How does a protein hold on to a surface that offers both the edge of a β-strand and the side of a helix? A strand edge invites backbone hydrogen bonds, the hydrophobic side chains beside it need shelter from water, and polar groups on a helix need partners if they are buried. That was the problem posed by our target, a cyanobacterial protein annotated as a GNAT family N-acetyltransferase.

Target sequence: MEETIRIRAINRQDWDRVLKGFEAQNMQQVLEVVRSDGQKAGTICESQDGKCYVNGHPETDYASLQAAATALMKGEAES

Starting nanobody: EVQLQESGGGLVQAGGSLRLSCAASGSSIRGLVGGWYRQAPGKQREVVAVILGDGIKFYVDSVKGRFTISRDNAKNTVYLQMNSLKPEDTAVYYCNVENLGPNRWREWGKGTLVTVSS

Predicted starting complex, target first:
């Protein structure tokens, strides 16, 4: 069965509370990834330079949202 | 060289439906990541839906339950079925295909305009 995931933009006012290992001033988008049952799968962060990250893992950048999402869902990065 | 061509956009009344198609040429899209993005005038391009290589689908909250992304490997095409359209869905819709393997590449379509009138 295919799983369907929701992407939810996190409001800028909440970024300082949510981000781990990143400064809010360096980000342009923070996206919460939520499973169909309501559990959070993780958070994807996009920096001002367009690189994407899994929250809590500033050591690994991804060239696209889709690459970060793939890594998050495969369990290659935990957040 | 991979090229993507969107089709299916147009003018539709609120509550209506459209099906967007993104036909790929130059490479198979089997197992690749597909996505639909949209950009309204004066706004940043935003993700609408993504289908991963293994078939997991992502949707932005505002379209969940109304839009469906799919991939047809035989037709080498990614689709976006858009139902219950709202004026807020008005935008240029872009498809995206990305190969995340060793010979990584990412291509964008040129866009198809969707206008939803009230």
């Amino acid at each position: 069965m295919e799983e369907t995931i929701r992407i939810r933009a996190i409001n800028r006012q909440d970024w300082d509370r949510v981000l781990k290992g990143f400064e809010a001033q360096n980000m342009q988008q923070v996206l919460e990834v939520v499973r169909s049952d309501g559990q959070k799968a993780g958070t994807i962060c996009e920096s001002q330079d367009g690189k994407c990250y899994v929250n809590g893992h500033p050591e690994t950048d991804y060239a696209s949202l889709q690459a970060a999402a793939t890594a998050l869902m495969k369990g290659e990065a935990e957040s | 060289e991979v090229q993507l061509q969107e089709s299916g956009g147009g003018l539709v009344q609120a509550g209506g439906s459209l099906r967007l198609s993104c036909a790929a040429s130059g490479s198979s899209i089997r197992g690749l990541v597909g996505g639909w993005y949209r950009q309204a005038p004066g706004k940043q391009r935003e993700v609408v839906a993504v289908i991963l290589g293994d078939g997991i689908k992502f949707y932005v909250d505002s379209v969940k339950g109304r839009f469906t992304i799919s991939r047809d490997n035989a037709k080498n095409t990614v689709y976006l079925q858009m139902n219950s359209l709202k004026p807020e869905d008005t935008a240029v819709y872009y498809c995206n295909v990305e190969n995340l393997g060793p010979n990584r590449w990412r291509e964008w379509g040129k866009g198809t305009l969707v206008t939803v009138s009230s």

Every structure and binding effect here came from a predictive model, not from the bench. Numbering runs sequentially along each chain, without an antibody scheme. A script chose the mutations, always in the binder, and applied them to the best design so far, which we will call the template.

## Design 1: position 56

We began with Ile56 to Tyr, in CDR2, where the isoleucine only grazed the target's Glu3, Ile5 and Met73. There was reason to expect that this mutation made binding much weaker. The model could not place the binder reliably, perhaps because the ring needed more room than it had.

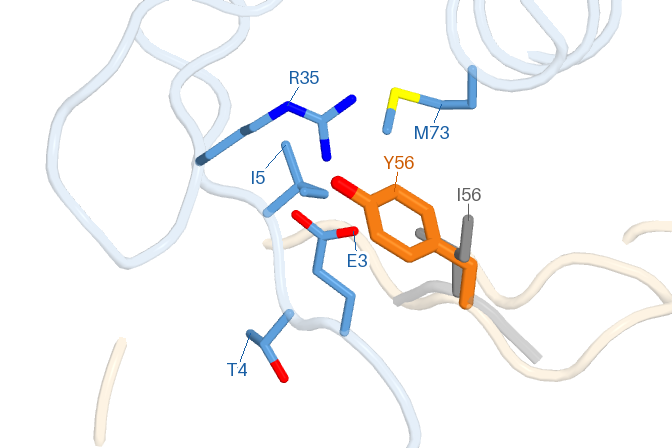
Ile56 to Tyr, laid onto the template's pose near target Glu3, Ile5 and Met73, with the old side chain gray, the new one orange and target residues blue. Only one of the repeated predictions is pictured each time, with dashes for its possible hydrogen bonds; some don't hold up in repeat predictions, and the text doesn't count them.

## Design 2: position 58

Next came Phe58 to Leu, also in CDR2. The ring had rested against the target's Ile5, Ile7, Val33, Ala69 and Met73. With leucine, the binder was predicted to grip better, and this became the template. Leucine kept only Ile5 and Ile7, so a smaller, more adaptable side chain may have let the strands settle together more comfortably.

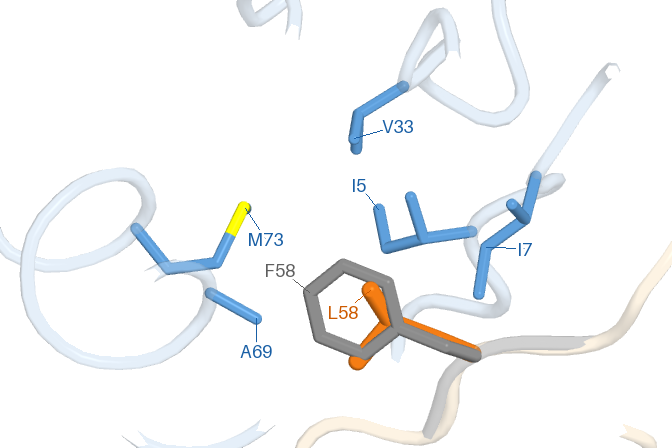
Phe58 to Leu among target Ile5, Ile7, Val33, Ala69 and Met73.

## Design 3: positions 35, 96 and 100

This design combined Gly35 to Gln, Asn96 to Tyr and Leu100 to Asp. Gly35 had brushed target Gln66, Asn96 had hydrogen-bonded to it, and Leu100 had leaned on target Ala67 and Thr70. With these in place, predicted engagement was far worse than the template's. No dependable pose emerged. Crowding around Gln66 or a charge against the helix could have been responsible.

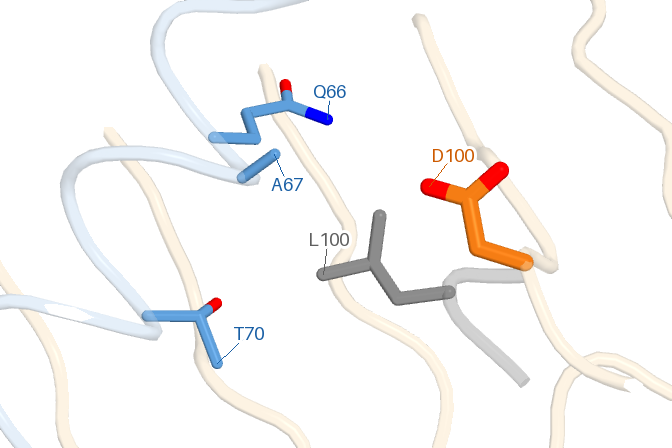
Leu100 to Asp, laid onto the template's pose beside target Gln66, Ala67 and Thr70.

## Design 4: positions 33 and 104

Val33 to Ser in CDR1 came with Arg104 to Tyr in CDR3. The valine had pressed against target Gln66, while the arginine skimmed target Ala63, Ser64 and Ala67. In simulations, this variant was predicted to bind more favorably, and it became the template. Ser33 now hydrogen-bonded to Gln66, as the binder's Glu98 ceased to, and Tyr104 lay against Ala63. Either a polar partner for the amide or the ring's added packing could have helped.

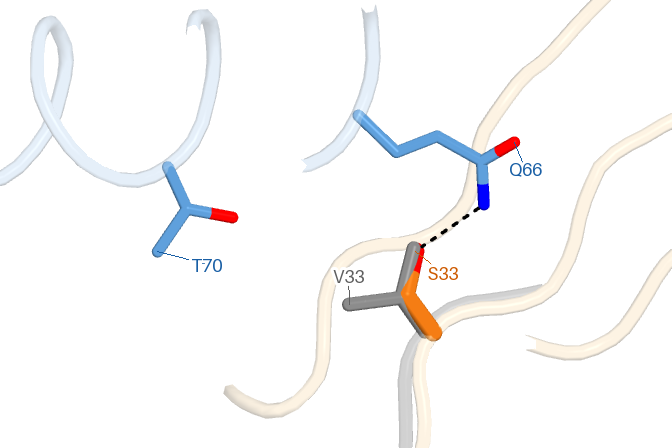
Val33 to Ser near target Gln66 and Thr70.

## Design 5: position 58

Leu58 to Ser changed the residue nestled against target Ile5 and Ile7. There was reason to expect much weaker binding. Serine still reached both isoleucines, but a small hydroxyl-bearing side chain presumably made poor cover for a hydrophobic patch.

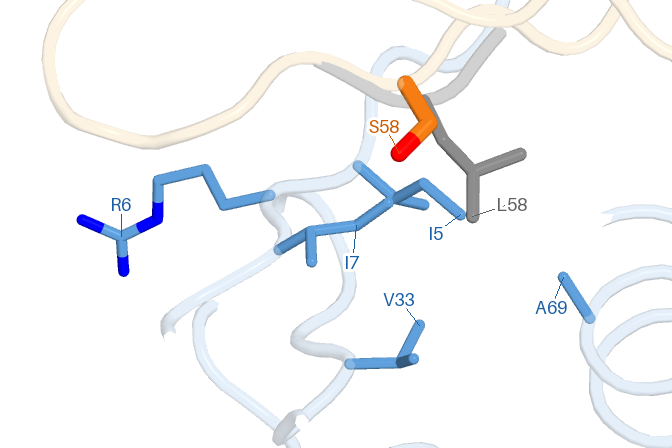
Leu58 to Ser beside target Ile5, Ile7, Val33 and Ala69.

## Design 6: positions 34 and 96

Gly34 to Gln was paired with Asn96 to His. The glycine had scarcely reached target Gln66, to which the asparagine was hydrogen-bonded. With both mutations, the modelled grip was about the same, and the template stayed. Histidine preserved the bond, which may explain the tolerance, although the binder's Ser33 lost its own. Gln34 found no lasting partner on the target.

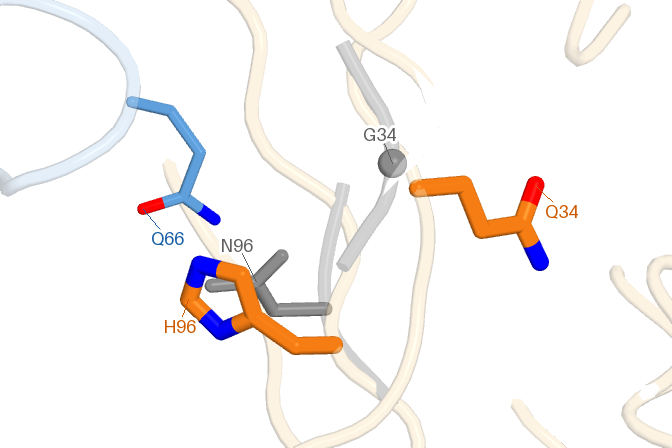
Asn96 to His and Gly34 to Gln near target Gln66.

## Design 7: position 54

Asp54 to Ser altered a CDR2 residue with no persistent target contact. With serine in place, the target was predicted to be engaged about as well as by the template, which we kept. Serine stayed clear too, so there was apparently little to gain or lose.

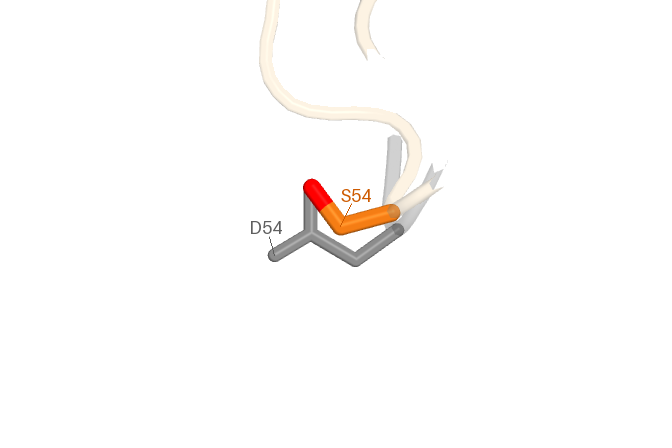
Asp54 to Ser, with no target residue near enough to draw.

## Design 8: position 57

Lys57 to Ile replaced a residue that formed a salt bridge with target Glu2 and backbone hydrogen bonds with target Glu3 and Ile5. In simulations, the variant's predicted binding was about as favorable as the template's, and it was not adopted. Ile57 merely grazed Ile5, while the binder's Leu52 gained contact with target Gln66 and Thr70. That packing may have compensated, and exposed salt bridges are often worth little.

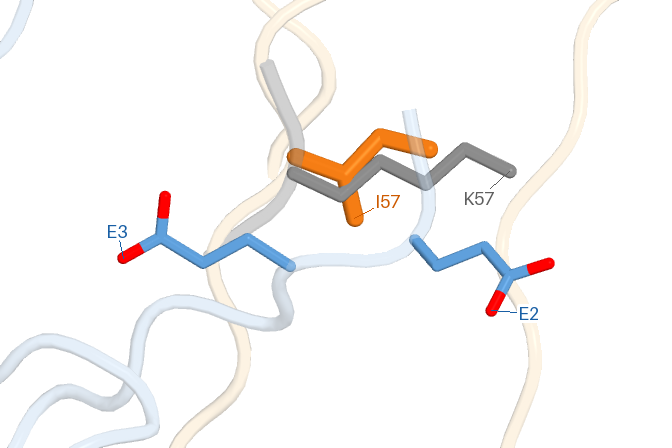
Lys57 to Ile beside target Glu2 and Glu3.

## Design 9: positions 58 and 96

Here Leu58 to Ile accompanied Asn96 to Met. The leucine had covered target Ile5 and Ile7, and the asparagine had bonded to target Gln66. There was reason to expect that the pair weakened binding greatly. Ile58 retained its neighbors, but Met96 hardly reached Gln66, and the binder also lost Ser33's hydrogen bond and Lys57's salt bridge. Depriving Gln66 of polar partners was a plausible cause, though isoleucine's different branching may have contributed.

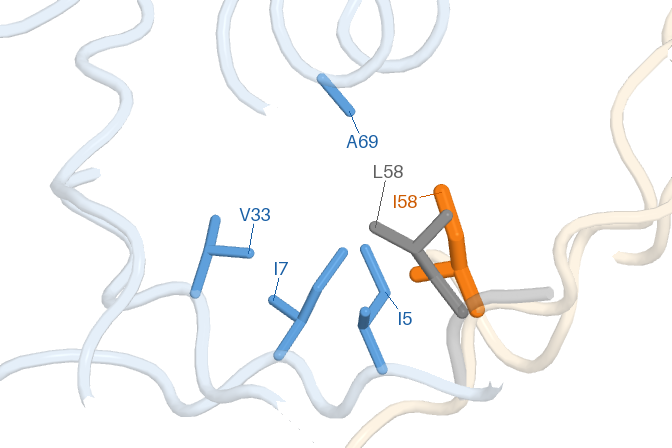
Leu58 to Ile beside target Ile5, Ile7, Val33 and Ala69.

## Design 10: position 59

Tyr59 to Phe removed a hydroxyl from a residue that lay on target Thr4 and paired its backbone with target Ile5 and Ile7. With phenylalanine, the predicted grip was about the same, so tyrosine stayed. Those contacts all survived, suggesting that the hydroxyl added little, although the binder's Lys57 salt bridge dropped out.

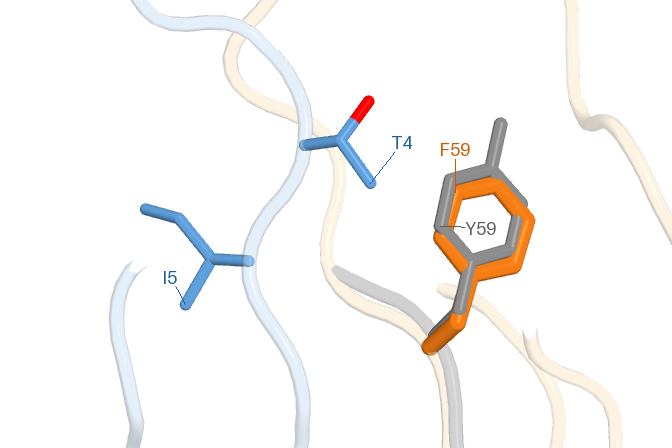
Tyr59 to Phe near target Thr4 and Ile5.

## Design 11: position 100

Leu100 to Arg changed a CDR3 residue resting on target Gln66 and Ala67. With arginine in place, computed engagement roughly matched the template's, and we kept leucine. The new positive charge sat near target Lys74, while the binder's Glu98 gained a hydrogen bond to the backbone of target Ala67. These effects may have offset each other.

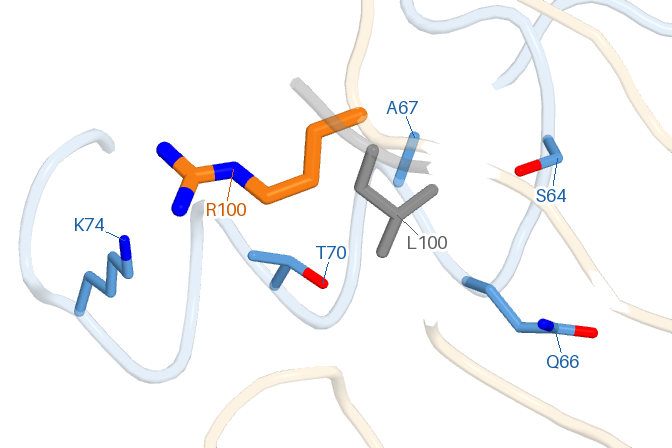
Leu100 to Arg near target Gln66, Ala67, Thr70 and Lys74.

## Design 12: positions 54, 55 and 57

Asp54 to Tyr, Gly55 to Ala and Lys57 to Tyr came together. The first two positions had no stable target contact, and Lys57 held target Glu2, Glu3 and Ile5 as before. In simulations of the complex, this variant was predicted to bind more favorably, and it took over as the template. Tyr54 remained off the target, but Ala55 leaned on Glu2 and made a backbone hydrogen bond with Glu3. Tyr57 gave up the salt bridge while keeping the packing and backbone bonds. The gain plausibly came from extending the strand pairing.

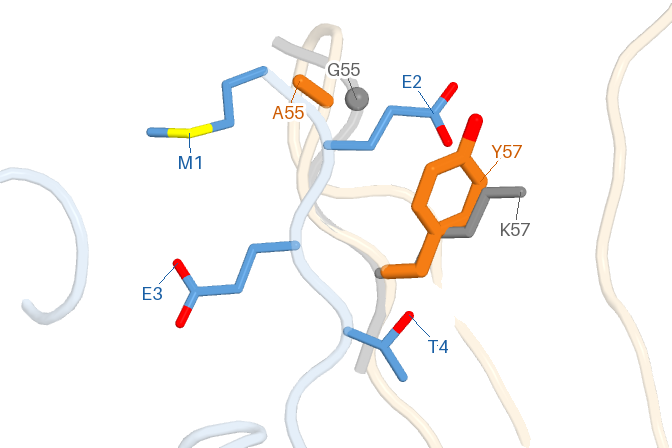
Lys57 to Tyr and Gly55 to Ala beside target Met1, Glu2, Glu3 and Thr4.

## Design 13: position 54

Tyr54 to Asp reversed one of those mutations, at a residue with no regular target partner. There was reason to expect binding neither stronger nor weaker, and the template kept tyrosine. Aspartate made no lasting contact either, which pointed to positions 55 and 57, singly or together, as the source of the preceding gain.

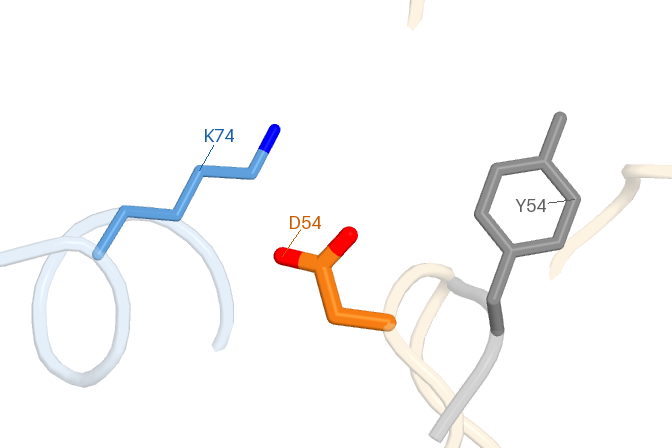
Tyr54 to Asp, shown with target Lys74.

## Design 14: position 52

Leu52 to Gly removed a CDR2 side chain lying against target Gln66 and Ala69. With glycine, the binder was predicted to grip far worse. Only a glancing contact with Gln66 remained, and neighboring contacts shifted. The mutation probably left a gap against the helix and may have loosened the loop.

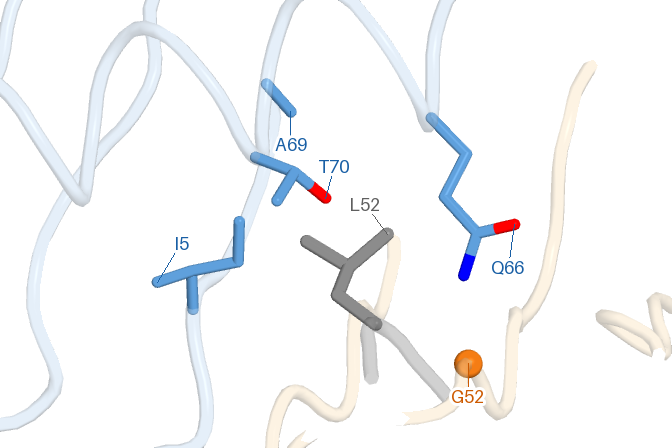
Leu52 to Gly near target Ile5, Gln66, Ala69 and Thr70.

## Design 15: position 59

Tyr59 to Phe returned on the newer template, where tyrosine still met target Thr4, Ile5 and Ile7. With it in place, predicted engagement again equalled the template's, and tyrosine remained. Ring packing and backbone bonds persisted, though the binder's Val60 slipped off Ile7. The hydroxyl again seemed dispensable.

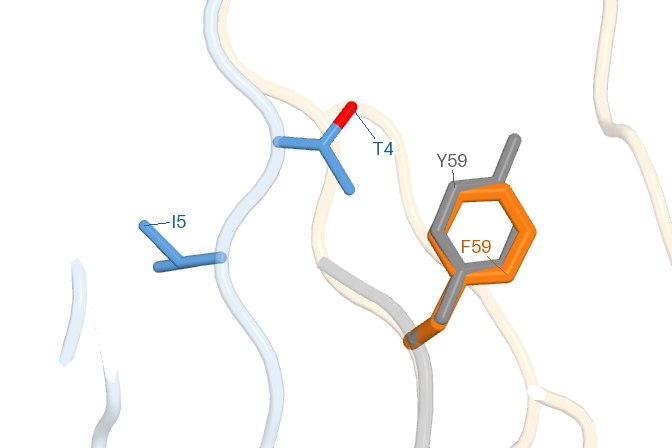
Tyr59 to Phe beside target Thr4 and Ile5.

## Design 16: position 52

Leu52 to Tyr enlarged the side chain facing target Gln66 and Ala69. In simulations, the variant was predicted to bind less favorably than the template. Tyrosine touched Gln66 and hydrogen-bonded to its backbone, but lost Ala69, while the binder's Ile56 and Val60 came away from target Ile5 and Ile7. With the glycine result, this suggested a space suited to a medium-sized side chain.

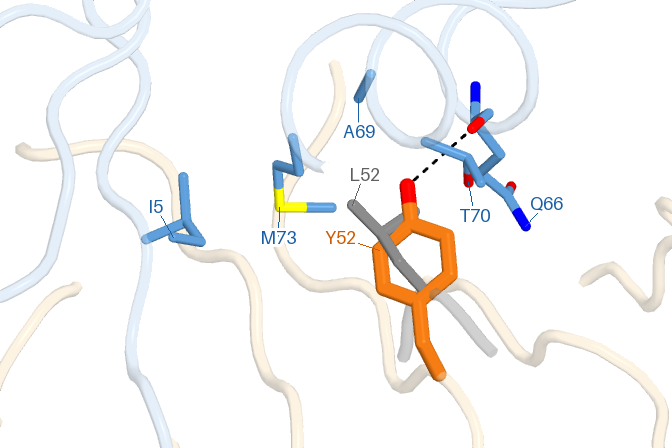
Leu52 to Tyr near target Ile5, Gln66, Ala69 and Met73.

## Design 17: positions 35, 50 and 59

This design joined Gly35 to His, Val50 to Ile and Tyr59 to Gln. Gly35 had grazed target Gln66, Val50 had pressed on it, and Tyr59 had lain along the target's strand. There was reason to expect far weaker binding. The model found no trustworthy arrangement. Both designs that enlarged Gly35 ended this way, hinting at crowding, but neither tested it alone.

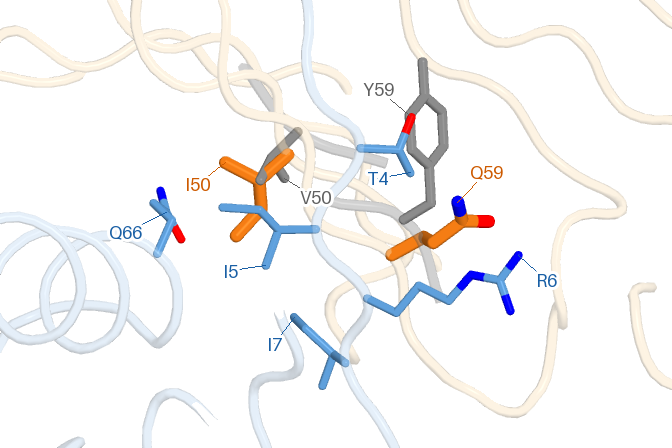
Tyr59 to Gln and Val50 to Ile, laid onto the template's pose near target Thr4, Ile5, Ile7 and Gln66.

## Design 18: position 58

Leu58 to Trp put a large ring where leucine met target Ile5 and Ile7. With tryptophan, the computed grip was far worse. It kept both and reached target Val33, Ile44, Ala69 and Met73, but the binder's Ile56 lost Met73 and its Val60 lost Ile7. As with phenylalanine, wider contact did not help, perhaps because the bulk pushed neighbors out of place.

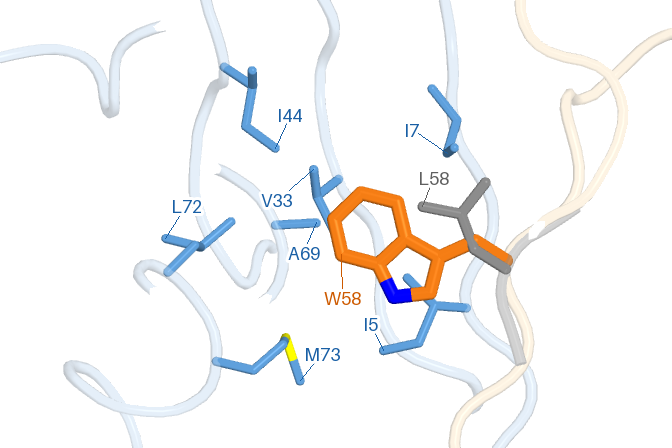
Leu58 to Trp among target Ile5, Ile7, Val33, Ile44, Ala69 and Met73.

## What the predictions favored

The best was design 12, carrying Val33 to Ser, Asp54 to Tyr, Gly55 to Ala, Lys57 to Tyr, Phe58 to Leu and Arg104 to Tyr. Its interface was modelled with confidence, and it was predicted to bind far better than the starting nanobody.

Final sequence: EVQLQESGGGLVQAGGSLRLSCAASGSSIRGLSGGWYRQAPGKQREVVAVILGYAIYLYVDSVKGRFTISRDNAKNTVYLQMNSLKPEDTAVYYCNVENLGPNYWREWGKGTLVTVSS

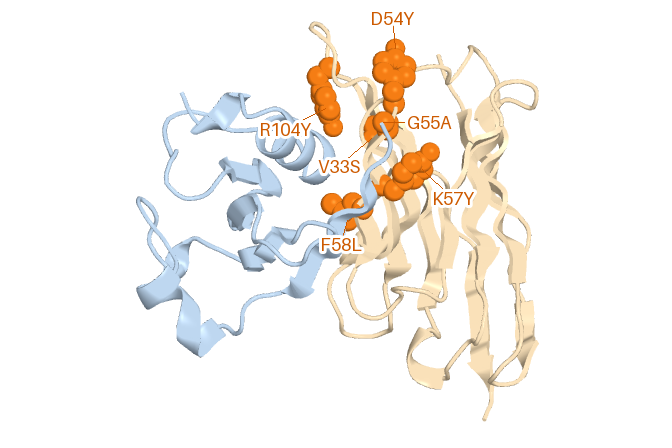
The final complex, with the target pale blue, the binder pale orange and side chains that differ from the start as orange spheres.

Along the target's strand, the predictions favored backbone pairing from the binder's Ala55, Tyr57, Tyr59 and Asp61, with the last also forming a salt bridge to target Arg6. Either tyrosine or phenylalanine served at 59, and the salt bridge to target Glu2 was expendable. Between strand and helix, they favored medium-sized aliphatic side chains: leucine at 58 on target Ile5 and Ile7, isoleucine at 56, and leucine at 52. Around target Gln66, the favored design offered hydrogen-bonding partners in Ser33, Tyr37 and Asn96, with histidine apparently acceptable at 96. Binder positions 54 and 100 had some latitude.

The predictions argued against aromatic bulk at binder positions 52, 56 and 58, against glycine at 52 or serine at 58, and, more tentatively, against enlarging Gly35 or stripping target Gln66 of its polar partners. Above all, they favored side chains that fitted their space over those that touched the most.